Engineer: The target is penicillin-binding protein activator LpoB from Thermodesulfobacteriales, possibly just one domain of it, and the binder is a 75-residue minibinder.

Target sequence: MMESYLREGVDTTYIKKVAVLKFENNSQDNYAAERLRNITMTEILSLGLFDVVDKAMVDVVLEEQMVGEKVSLDKSTLRRIAKKLGVQALVVGAVDAYEENRDGSYTYPVVALTLRLIDGASGEVIWQASGTASGYSTSGRLFGLRPKDFTQVSFDLVERLLKTLK

Starting binder: MKYSDLSKEEKKELRYFFRILLFEFINNPPSSSDHDGVYSREEAIDFVQKRISSKFGLNVDLSRDEIIRILRDPR

Where does the binder sit?

Analyst: It covers the target helix around T42 and S46, a neighbouring helix bearing F155 and E159, and a strand edge at D51 and V52. All structures and outcomes here are computed by prediction, and none is measured.

Engineer: The first step is R41→Q, in the binder's second helix. How does it compare?

Analyst: It scores below the starting design, which stays the current lead. Arginine forms a salt bridge with target D51 and a hydrogen bond to the backbone of target L49. Glutamine hydrogen-bonds to D51, but loses the charge pairing and the L49 contact, which may explain the drop.

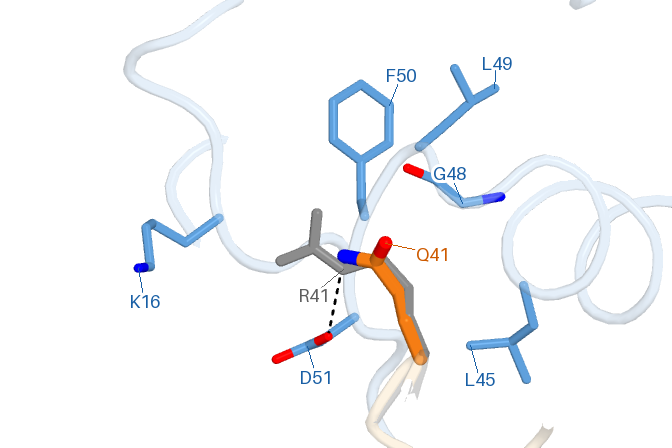
R41→Q, with the old side chain gray, the new one orange, and target residues including L49 and D51 blue. These views use one predicted model apiece and draw its polar contacts as dashes; the text follows the consensus of the predictions, so the two can differ.

Engineer: What about F23→L/R41→N?

Analyst: The pair scores level with the start and is not kept. Leucine, in the first helix, meets target N38, I39 and F155 as phenylalanine does. Asparagine gives up the salt bridge but hydrogen-bonds to target D51 and the F50 backbone. The bridge thus seems replaceable, although one mutation could be masking the other.

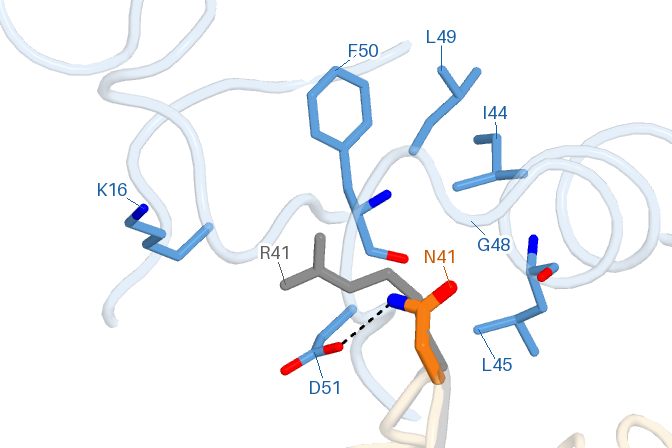
R41→N beside target G48, F50 and D51.

Engineer: And F23→Y alone?

Analyst: Predicted binding is essentially unchanged, so phenylalanine stays. Tyrosine rests against the same target N38, I39 and F155, and its hydroxyl finds no evident partner.

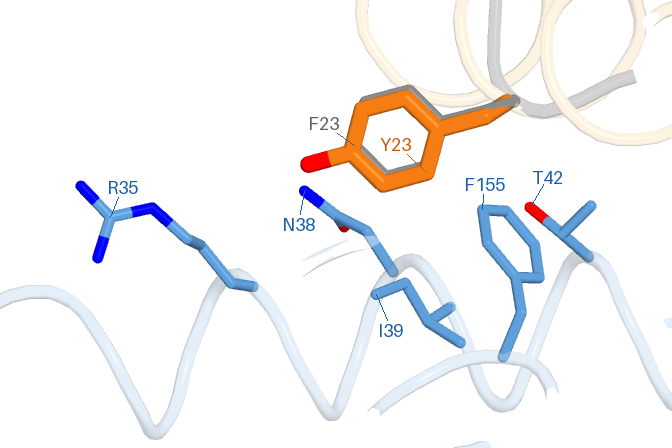
F23→Y among target N38, I39 and F155.

Engineer: What does R19→V do in the first helix?

Analyst: It is predicted to strengthen binding, and this design becomes the current lead. Arginine forms salt bridges with target E43, D156 and E159, whereas valine keeps only the packing on target F155. However, binder R15 now pairs with target E43, and binder Y16 reaches F155. A compact side chain may let these neighbours settle while R15 takes over some charge pairing.

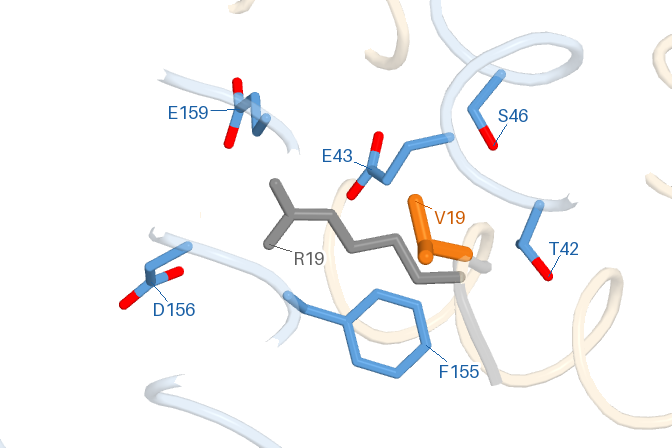
R19→V near target E43, F155, D156 and E159.

Engineer: How does F23→I/R41→K fare?

Analyst: It scores below the current lead. Isoleucine retains target T42 and F155 but loses N38 and I39, and binder N27 loses its hydrogen bond to N38. Lysine, though positive, forms no salt bridge with target D51 and leaves F50. Either set of losses could be responsible.

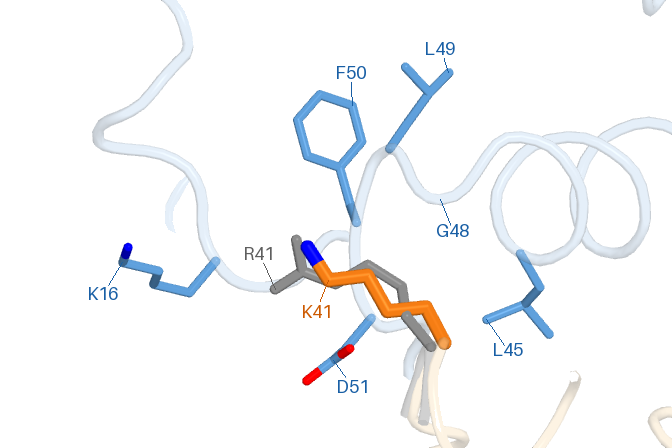
R41→K near target G48, F50 and D51.

Engineer: Take F23→L/L71→R.

Analyst: That is predicted to weaken binding greatly, and the binder has no reliable placement. In the current lead, L71 of the third helix lies against target S46, a contact that may not accommodate a long, charged side chain. Leucine at 23 is tolerated in the earlier pair, so suspicion falls on L71→R, without proof.

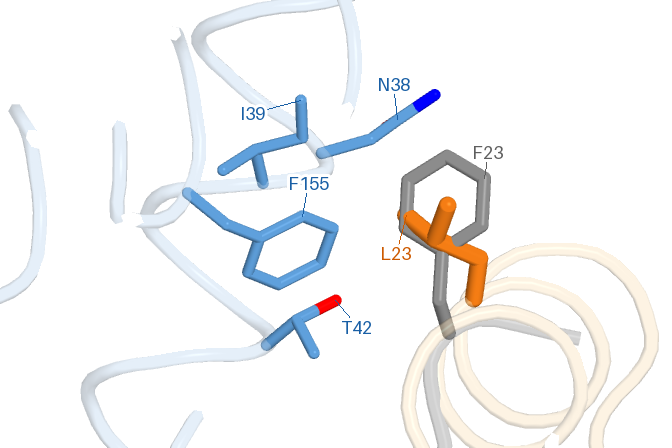
F23→L with target N38, I39, T42 and F155.

Engineer: What happens with Y39→K, in the loop before the binder's second helix?

Analyst: It scores about the same, and the current lead stands. Tyrosine packs on target L45 and hydrogen-bonds to target D54. Lysine makes a salt bridge with D54 instead, while binder F25 and A44 pick up L45. The backbone hydrogen bond with target V52 survives, and may matter more than the side chain.

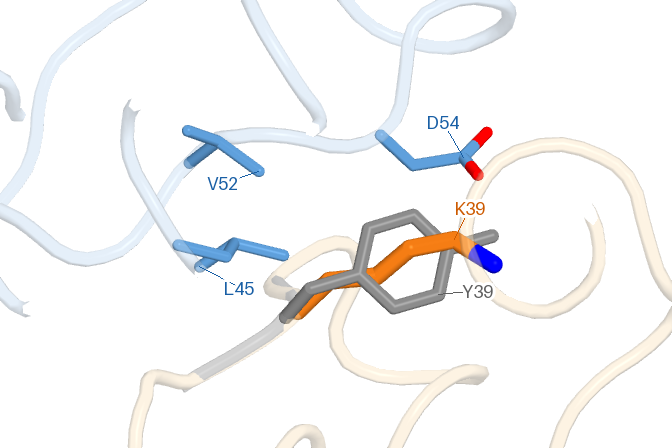
Y39→K alongside target L45, V52 and D54.

Engineer: And Y16→L/F23→Y, both in the first helix?

Analyst: Predicted binding holds steady, so neither is adopted. Leucine covers target Q152 and F155 as the tyrosine at 16 does, suggesting that a ring is optional there. The new tyrosine at 23 loses target T42 but keeps N38, I39 and F155.

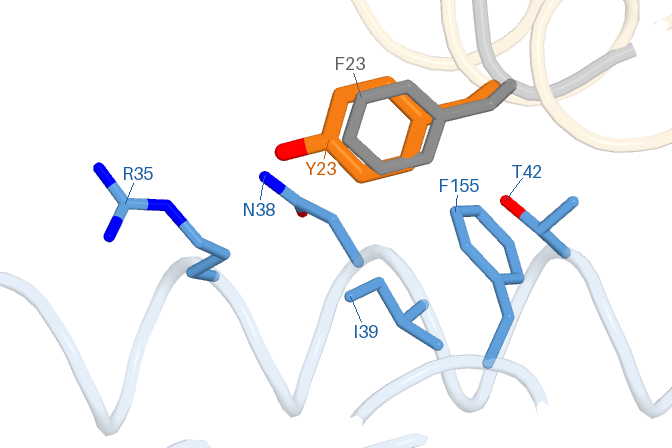
F23→Y against target N38, I39, T42 and F155.

Engineer: How about I26→R/R41→K?

Analyst: This scores far below the current lead, and neither new residue holds a stable contact with the target. I26, in the first helix, normally nestles against target M41, T42 and L45, a largely nonpolar patch ill suited to a charge. That is a plausible cause, but the grip of binder R41 on target D51 disappears too, so the blame cannot be divided.

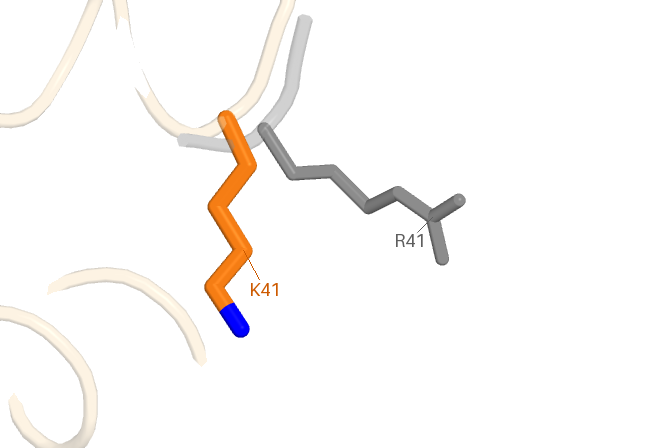
R41→K, with the old binder laid onto the new pose and no target residue near enough to draw.

Engineer: What comes of R41→K/R72→A?

Analyst: The pair is predicted to weaken binding and is dropped. Lysine keeps the packing on target G48 and F50 but again misses the D51 salt bridge, and binder E42 now sits near that like-charged aspartate. In the third helix, R72 lies on target L47 and G48, whereas alanine only grazes the surface. Both mutations may contribute.

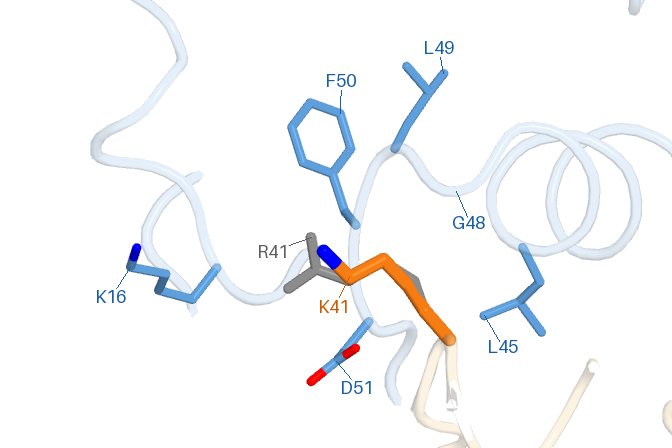
R41→K next to target G48, F50 and D51.

Engineer: Does G37→T, in the binder's loop, change anything?

Analyst: It scores on a par with the current lead and is not taken up. Threonine preserves glycine's backbone hydrogen bond with target D54 and adds packing on target M57. There seems to be room for a side chain, but filling it brings no clear gain.

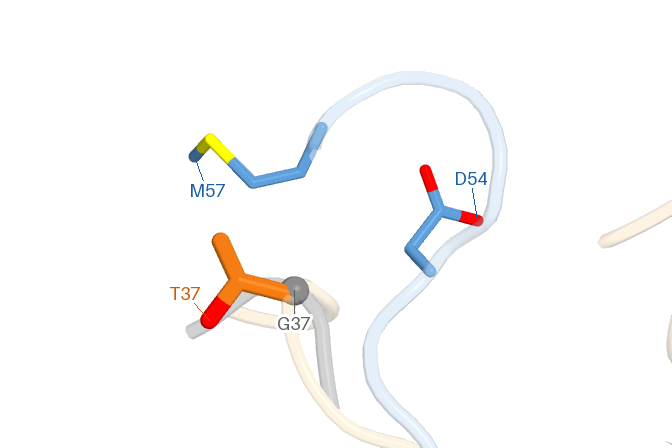
G37→T by target D54 and M57.

Engineer: What about L22→K/L71→N?

Analyst: Binding is predicted to weaken sharply, with no trustworthy arrangement of the complex. In the current lead both leucines cover target S46, and L22, from the first helix, also touches target T42. Charged and polar replacements probably disrupt this packing, or the binder's own fold. Both designs that replace L71 lose their placement, though each carries another mutation.

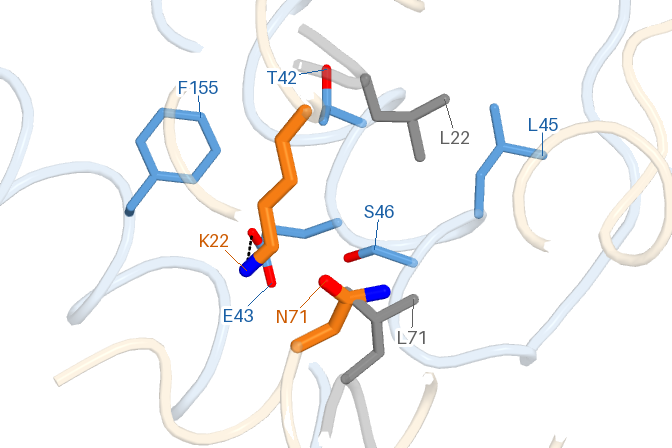
L22→K/L71→N around target T42, L45 and S46.

Engineer: How does Y39→L/R51→N compare?

Analyst: It scores above the current lead and replaces it, carrying R19→V along. Leucine gives up tyrosine's contacts with target L45 and D54, but packs on target V52 and keeps the backbone bond to it. Binder F25 and A44 take over L45. Position 51, in the binder's second helix, has no lasting target contact before or after. Nonpolar packing on V52 may help, but an indirect effect of R51→N is also possible.

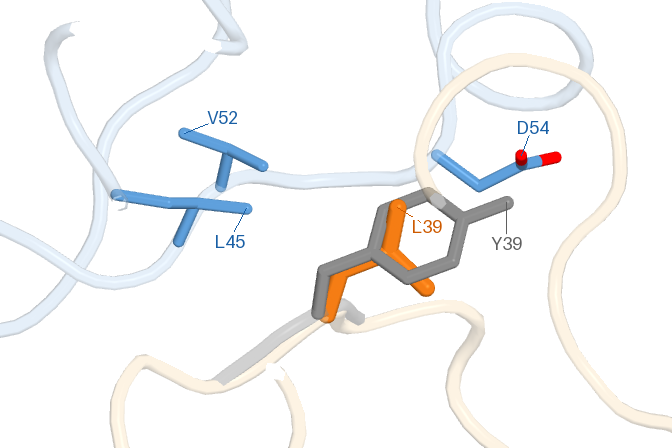
Y39→L with target L45, V52 and D54.

Engineer: And V19→R/S40→T?

Analyst: The result is about even, so the current lead keeps valine and serine. Arginine regains its salt bridges with target E43, D156 and E159, while binder R15 loses its own with E43. Threonine, in the loop, packs on target D51, which serine only brushes. Restoring those bridges brings no net benefit, and valine's earlier advantage may depend on context or be offset by the threonine.

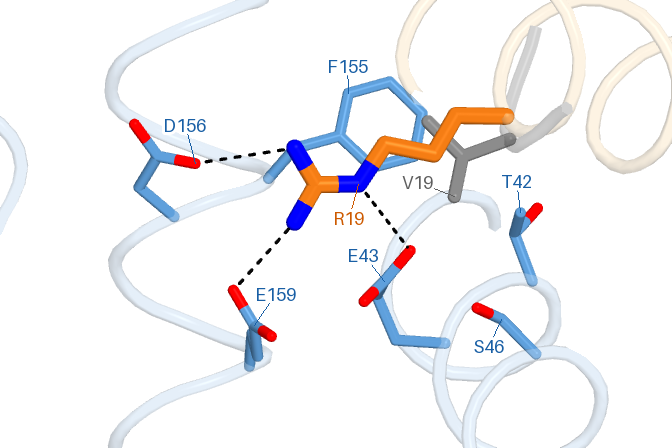
V19→R facing target E43, F155, D156 and E159.

Engineer: What does F23→L/D34→I give?

Analyst: It is predicted to strengthen binding and becomes the current lead. Leucine keeps phenylalanine's contacts with target N38, I39 and F155. In the loop, binder D34 has no persistent target contact, and isoleucine only skims target D54. Binder R41 gains packing on target L45 and a hydrogen bond to the G48 backbone. Removing a negative charge near D54 might help, but neither mutation appears alone, and the contacts do not settle the cause.

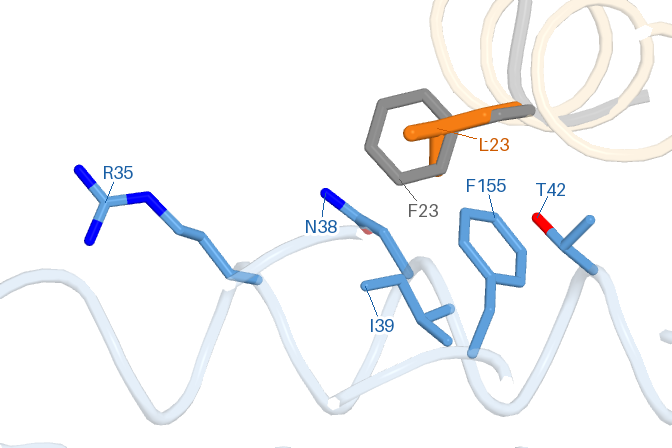
F23→L amid target N38, I39 and F155.

Engineer: And R72→K?

Analyst: It makes no appreciable difference to predicted binding, so arginine stays. Lysine still lies on target L47. Arginine's hydrogen bond to the target S46 backbone goes, and the binder's backbone bonds to target K163 instead. Either long side chain appears to serve.

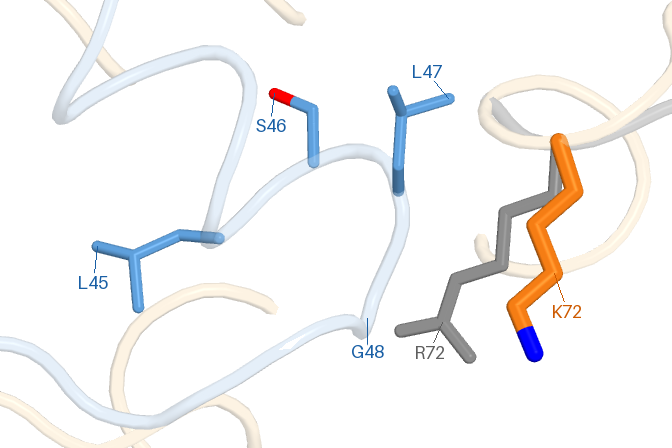
R72→K near target S46, L47 and G48.

Engineer: Which design is best overall?

Analyst: The one carrying R19→V/F23→L/D34→I/Y39→L/R51→N. It scores far above the start, and its interface is predicted with confidence.

Final binder: MKYSDLSKEEKKELRYFFVILLLEFINNPPSSSIHDGVLSREEAIDFVQKNISSKFGLNVDLSRDEIIRILRDPR

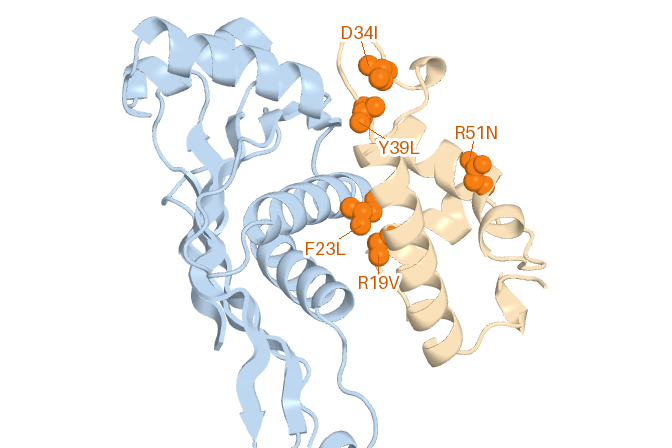
The whole final complex, with the target pale blue, the binder pale orange, and side chains that differ from the start as orange spheres.

Engineer: So what does this target want from a binder?

Analyst: The predictions favor a nonpolar face against its helices: binder L22 and L71 on target S46, I26 on M41, T42 and L45, and F25 and A44 on L45. At binder position 23, leucine, phenylalanine or tyrosine can cover target N38, I39 and F155. Valine at 19 suits F155, with binder R15 pairing with target E43 and E159.

Along the strand edge, they favor backbone hydrogen bonds from binder positions 37, 39 and 41 to target D54, V52 and D51. Side chains at 37 and 39 can vary, with leucine at 39 in the best design. Arginine is the best-supported choice at 41, where it pairs with target D51 and bonds to the adjacent loop's backbone, although asparagine is tolerated in one pair. Position 72 accepts arginine or lysine over target L47.

They disfavor glutamine at 41 and, on evidence from paired mutations only, lysine at 41, isoleucine at 23, alanine at 72, and above all charged or polar replacements at 22, 26 and 71.